The target is a bacterial carboxypeptidase regulatory-like domain-containing protein.

Target sequence: MTRKPHIISGHVHEPNGRPAVGARIYFLAAPVAVADMALVTDQHGQFTLPAPASGTYQLGCTADGFAPATVTVDVAEEDARVEIELRR

Starting nanobody, numbered sequentially along the chain: QVQLVESGGGLVQPGGSLRLSCAASGFTSDKVIMNWYRQVPGQGLEWVTSIESDGFPTYADSVKGRFTVSRDNPKSTVSLQMNSLKPEDTGVYYCMALEFGLSLEEHWGQGTQVTVSS

Modelled complex:
């Protein structure tokens, strides 16, 4: 039994590689109930989400100027990291 | 079964305005992001705007300042007000619903034609 939940950490970037600042990240699907709120990426395009259970998560990302993105993240025994590239 | 029906397309002169509507039914979740896409002649499908369940909108750069998306959750409708229309806005406009919560599903309407020409 872990002492704390796993973490999904990630980086959102624009097609040119620049960080996507102020992008909204939210859970689309999760193996258990999760908070129904959006997080906002920091000045480096980074975000952190709690992953309270092992399983498959689906994340959504929206940002002004870019089409919505979705990604699938599998969380098993360790924290997960994901890269999200926005597209116009 | 989910159904999306677009309406409000037509022929308009450059500089004119149109208001599109998307009537939605059949969702099993209240967690829906509504989107407008357009198929421009000679090009692929292009994202135009999205509006989240809480009403937060995002826009493609090419339409920002000219287009306004809104939603009326009690009526299950999404509207797209298009002002200052240009010939390059010509295309078939599709409503797309990204429904989530239980599972992640995309639902597409059949589209409405917008033609901007003198």

All structures and binding effects described here come from computation, not measurement.

Round 1 makes two substitutions in the nanobody's CDR2, S50V and F56D. S50 grazes target P68, and F56 rests against target R24. The variant ranks far worse, with no reliable placement on the target. An aspartate might seem a natural partner for arginine, but it sacrifices the ring and adds charge beside the binder's acidic E52 and D54. Either substitution could be responsible.

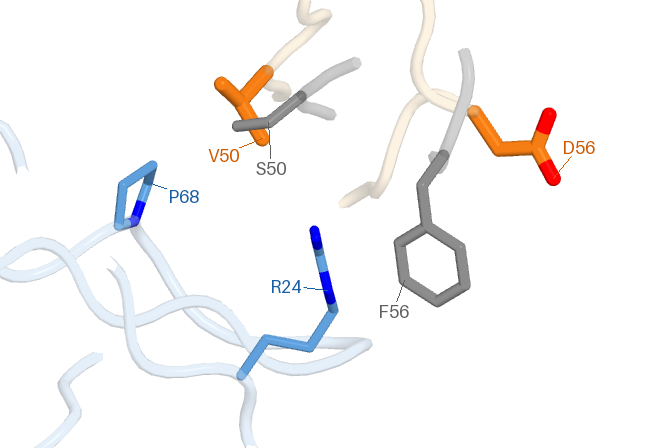
S50V and F56D near target R24 and P68, with old side chains gray, new ones orange and target residues blue. These views use one predicted model apiece and draw its polar contacts as dashes; the text follows the consensus of the predictions, so the two can differ.

Round 2 returns to the starting design with V32T and T58S. V32 in CDR1 has no lasting contact, while T58 in CDR2 lies against target A63 and D64. The pair is predicted to strengthen binding and becomes the incumbent. T32 stays uninvolved, S58 skims target T62, A63 and D64, and binder K31 and E52 gain packing against target D36 and R24. A smaller residue at 58 may let the binder settle closer.

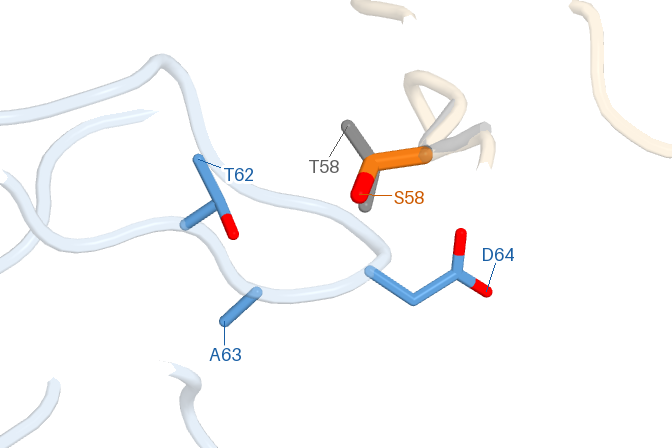
T58S beside target T62, A63 and D64.

Round 3 tries K31H and L104I. K31 touches target D36, and L104 in CDR3 covers target L28, Q58 and T70. This ranks far worse, and no convincing complex emerges. Histidine gives up a dependable positive charge near an aspartate, and isoleucine branches closer to the backbone, so either could disturb the fit.

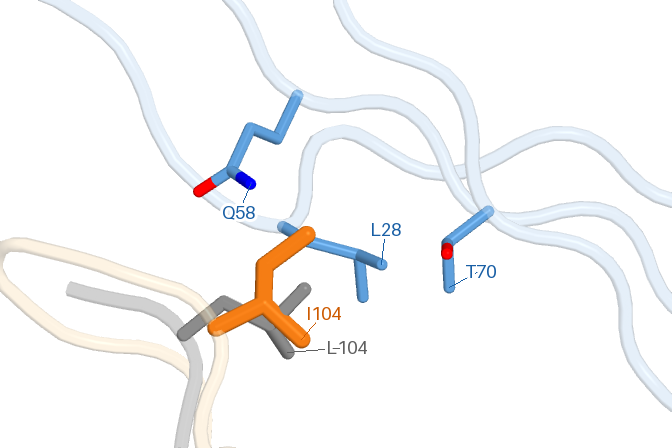
L104I overlaid on the earlier design's pose, with target L28, Q58 and T70.

Round 4 combines F100W and L104E, replacing CDR3 residues that both lean on target L28. Predicted binding weakens sharply, leaving the pose uncertain. A bulkier ring and a carboxylate may both be awkward neighbors for that leucine.

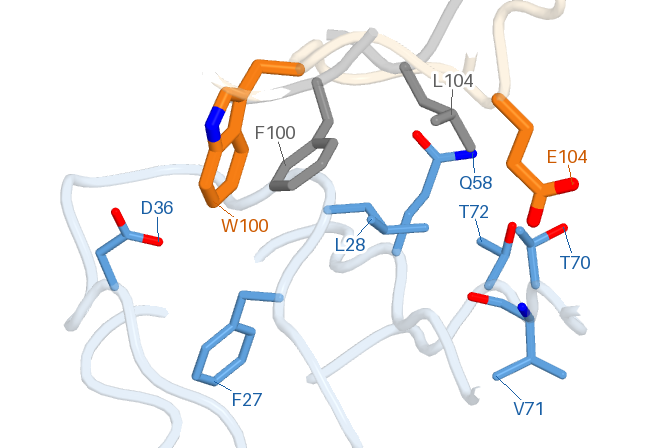
L104E and F100W overlaid on the earlier pose, around target F27, L28, D36, Q58 and T70.

Round 5 changes only the phenylalanine against target L28, with F100L. It ranks far worse, again without a trustworthy pose. Hydrophobicity alone appears insufficient here, and the ring's flat shape and reach probably matter.

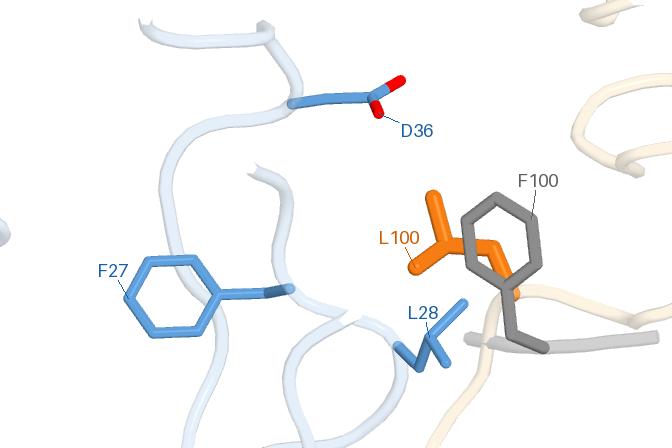
F100L near target F27, L28 and D36.

Round 6 brings D30A, F56W and L102R. Of the old residues, only F56 keeps a contact, with target R24. The trio ranks better and is carried forward. W56 still lies against R24, while A30 and R102 find no regular partner. Tryptophan offers arginine a broader aromatic face, though the shift toward positive charge could also help on this acidic target.

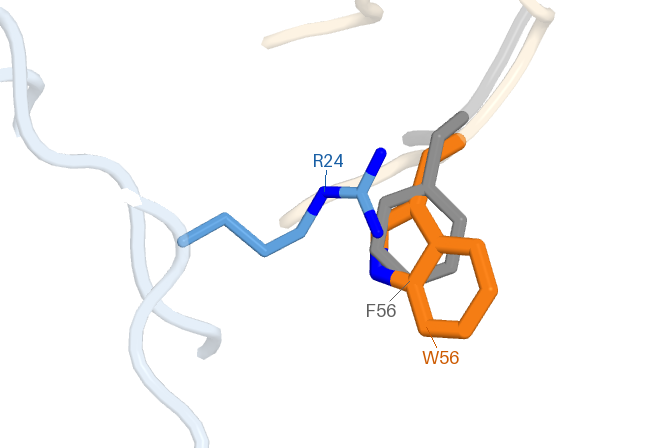
F56W beside target R24.

Round 7 tests K31Y and W56E. K31 now forms a salt bridge with target D36, and W56 sits against target R24. Binding is predicted to weaken greatly, and the binder cannot be placed with confidence. As in round 1, an acid replaces the ring at 56, but the missing lysine is an equally plausible cause.

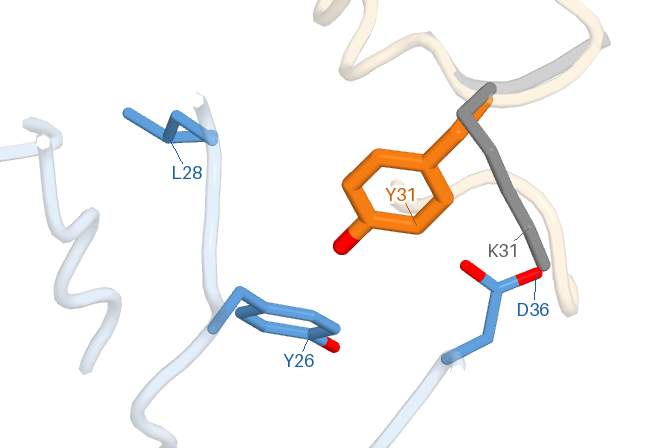
K31Y overlaid on the earlier pose, with target Y26, L28 and D36.

Round 8 makes P57T, at a CDR2 proline that only brushes target D64. It ranks better and becomes the incumbent. T57 touches just as lightly, but neighboring W56 now also reaches target T62, A63 and D64. Releasing proline's backbone constraint probably lets the tryptophan lie more fully against the target.

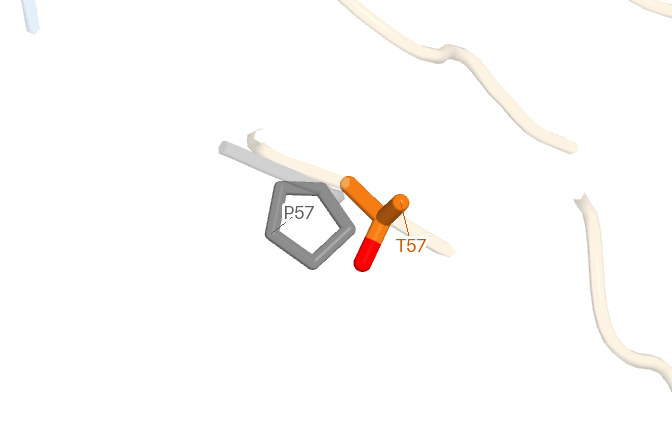
P57T, with no target residue close enough to draw.

Round 9 applies D54T, W56F and S103K. D54 pairs with target R24, W56 spans R24 and target T62 through D64, and S103 has no stable partner. The result ranks worse. T54 loses the salt bridge, F56 reaches only R24, and K103 merely grazes target L28 and A29. Binder S58 also loses a hydrogen bond to target D64. The thinner CDR2 interface is the likely cost.

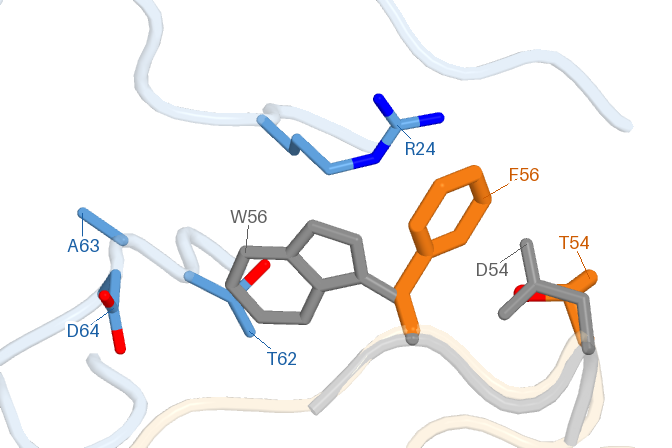
W56F and D54T near target R24, T62, A63 and D64.

Round 10 introduces K31F, I33E and E52F. K31 bridges to target D36, and I33 lightly touches target T62 and P68. E52 forms a salt bridge with target R24 and hydrogen bonds with target Y26 and T62. Together they are predicted to weaken binding. F31 has no partner, E33 hydrogen bonds to Y26, and F52 rests on Y26 and T62. CDR3 gains packing but loses the backbone bond from binder G101 to target L28. The new contacts apparently cannot repay the lost charge pairing.

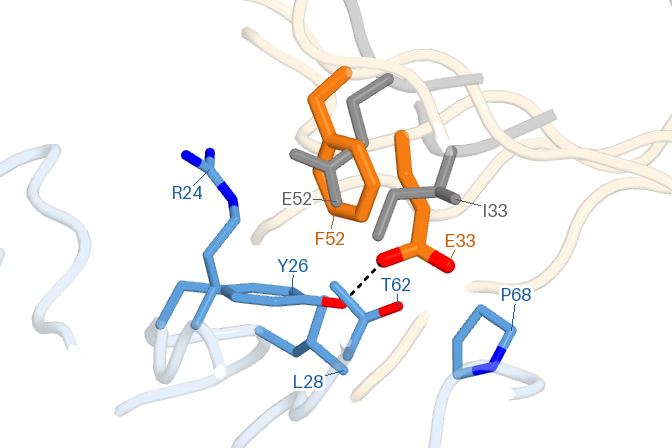
E52F and I33E among target R24, Y26, L28, T62 and P68.

Round 11 tries S58H, replacing a serine that hydrogen bonds to target D64 and the backbone of target A63 and G65. It ranks worse. Histidine makes its own contacts along target T62 through D64, including hydrogen bonds, but W56 loses its hold on that same stretch. The larger side chain seems to crowd out its neighbor.

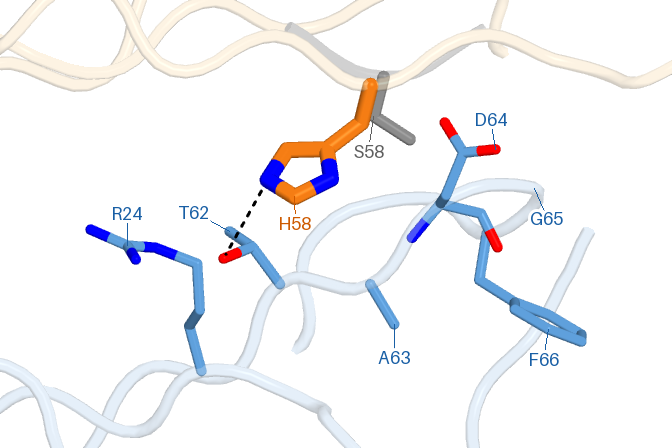
S58H beside target R24 and T62 through F66.

Round 12 isolates D54T, at the aspartate paired with target R24. Predicted binding weakens. Threonine makes no lasting contact, which suggests that the salt bridge matters even with binder E52 serving the same arginine.

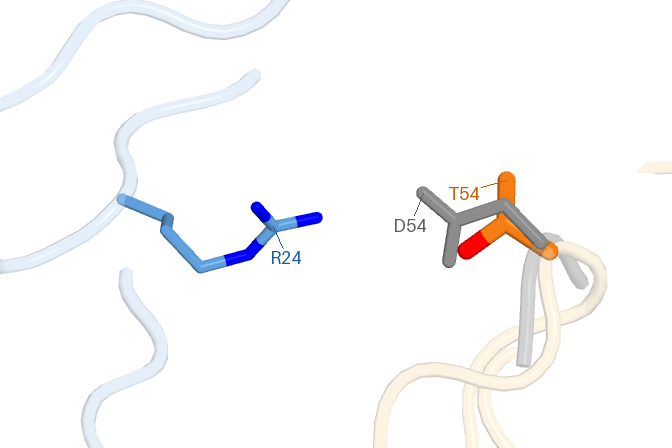
D54T near target R24.

Round 13 makes G101Q in CDR3, where the glycine's backbone hydrogen bonds to that of target L28. The variant ranks far worse. The bond disappears and L104 leaves L28, despite new packing by binder I33 on target P68 and F100 on target Q58. Glycine probably permits a loop shape that glutamine cannot easily adopt.

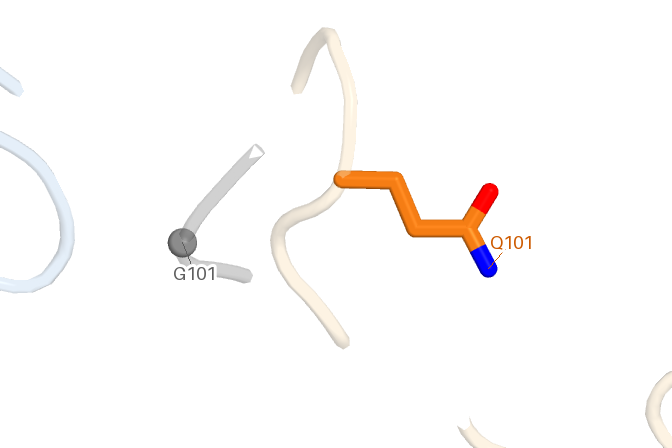
G101Q with the old binder overlaid on the new pose and no target residue near enough to draw.

Round 14 combines I33L, N35H and Y59M. I33 skims target T62 and P68, N35 skims P68, and the backbone of Y59 bonds to target D64 and G65. This ranks worse. L33 touches lightly, H35 presses against P68, and M59 keeps the backbone bonds. However, S58 loses its bond to D64 and L104 loses target T70, hinting at a subtle displacement that cannot be assigned to one substitution.

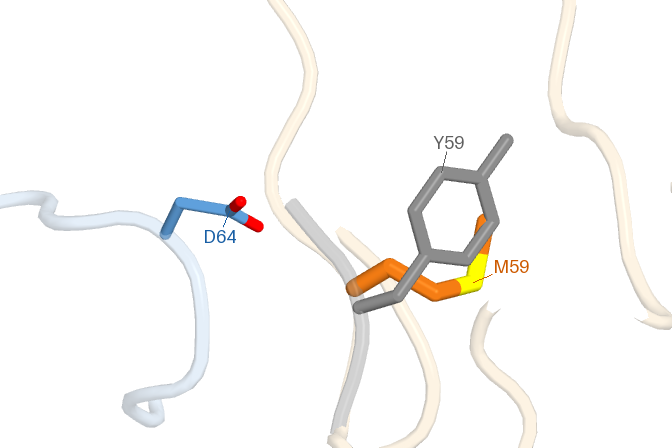
Y59M beside target D64.

Round 15 tests K31W, F100Y and L104K, replacing the lysine paired with target D36 and the CDR3 side chains against target L28. A large weakening of binding is predicted. W31 only grazes target R24 and D36, Y100 turns to target F27 and D36, and K104 contacts only target Q58. Binder Y59 loses its backbone bonds too. Uncovering L28 while breaking a salt bridge probably explains much of the loss.

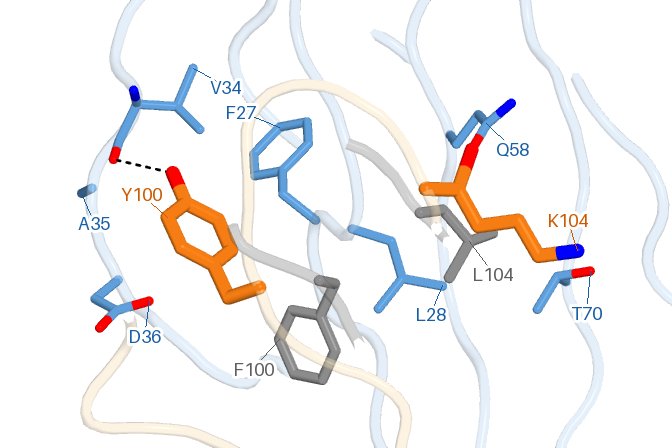
F100Y and L104K around target F27, L28, D36, Q58 and T70.

Round 16 makes I33L, S58A and L104F. I33 brushes target T62 and P68, S58 hydrogen bonds along target A63 through G65, and L104 covers target L28, Q58 and T70. The set ranks better and takes over as the incumbent. L33 sits firmly against T62 and P68, A58 against D64, and F104 against L28 and Q58. E52 gains packing on target R24, while W56 lets go of D64. Snugger nonpolar packing may outweigh the serine's hydrogen bonds, though no single substitution can be credited.

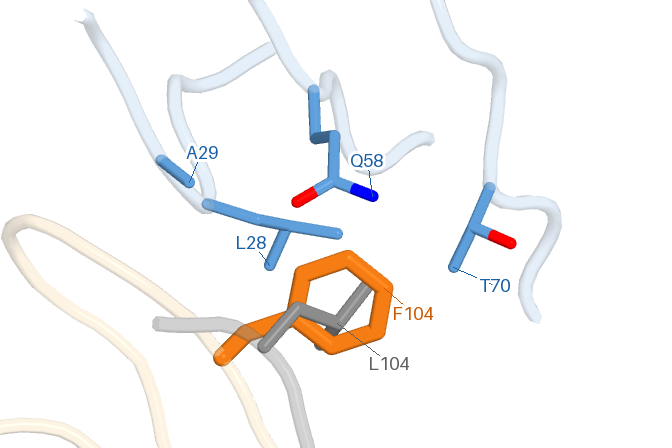
L104F near target L28, A29, Q58 and T70.

Round 17 pairs D54V with F100P. D54 bridges to target R24, and F100 lies against target Y26 and L28. The variant ranks far worse. The binder shifts, bringing V54 to target D36 and P100 to target L28, A29 and Q58, and E52 also loses R24. Removing an acid and an aromatic ring together likely unseats the original arrangement.

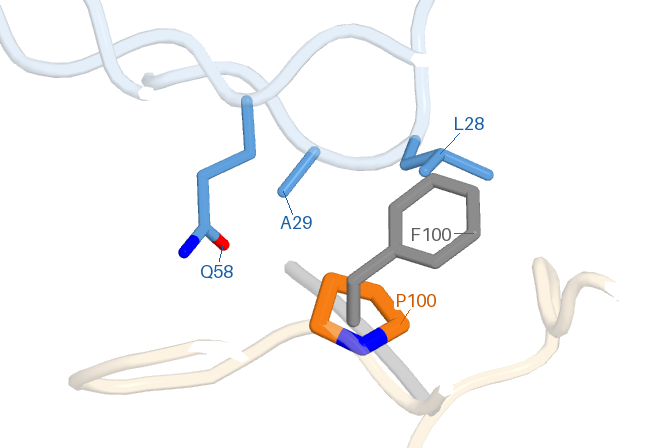
F100P with the old binder overlaid on the new pose, near target L28, A29 and Q58.

The best design overall comes from round 16. It carries D30A, V32T, I33L, F56W, P57T, T58A, L102R and L104F, ranks far better than the start, and has a confidently predicted interface.

Final sequence: QVQLVESGGGLVQPGGSLRLSCAASGFTSAKTLMNWYRQVPGQGLEWVTSIESDGWTAYADSVKGRFTVSRDNPKSTVSLQMNSLKPEDTGVYYCMALEFGRSFEEHWGQGTQVTVSS

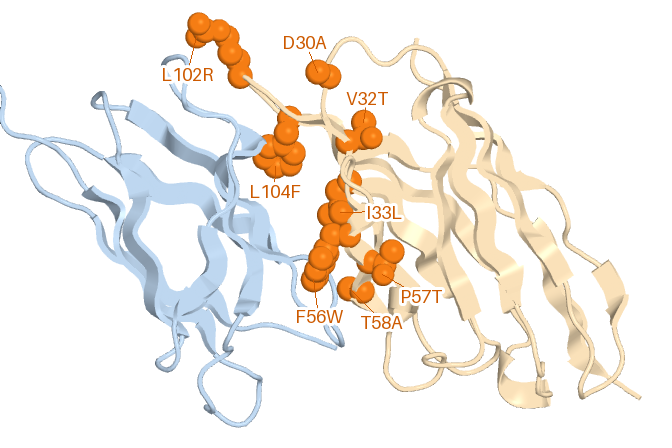
The final complex, with the target pale blue, the binder pale orange and side chains that differ from the start as orange spheres.

Against this target, the predictions favor surrounding R24 with acids at binder positions 52 and 54 and a broad aromatic at 56, helped by threonine rather than proline at 57. Position 58 does best small, and leucine at 33 fits target T62 and P68. Around target L28, they favor phenylalanine at 100, glycine at 101 and leucine or phenylalanine at 104.

Binder K31 pairs with target D36, and every variant replacing it ranks worse, though always with other substitutions present. The backbone of binder Y59 holds target D64 and G65. Framework contacts go untested: W47 covers target G65 through P68, while binder D61 and K64 pair with target R88 and D64, respectively.

The predictions disfavor bulk at 58, replacing F100 or G101, and giving up the charge pairing with target R24. Variants with an acid at 56 or a charge at 104 also fare poorly, although those substitutions are never tested alone.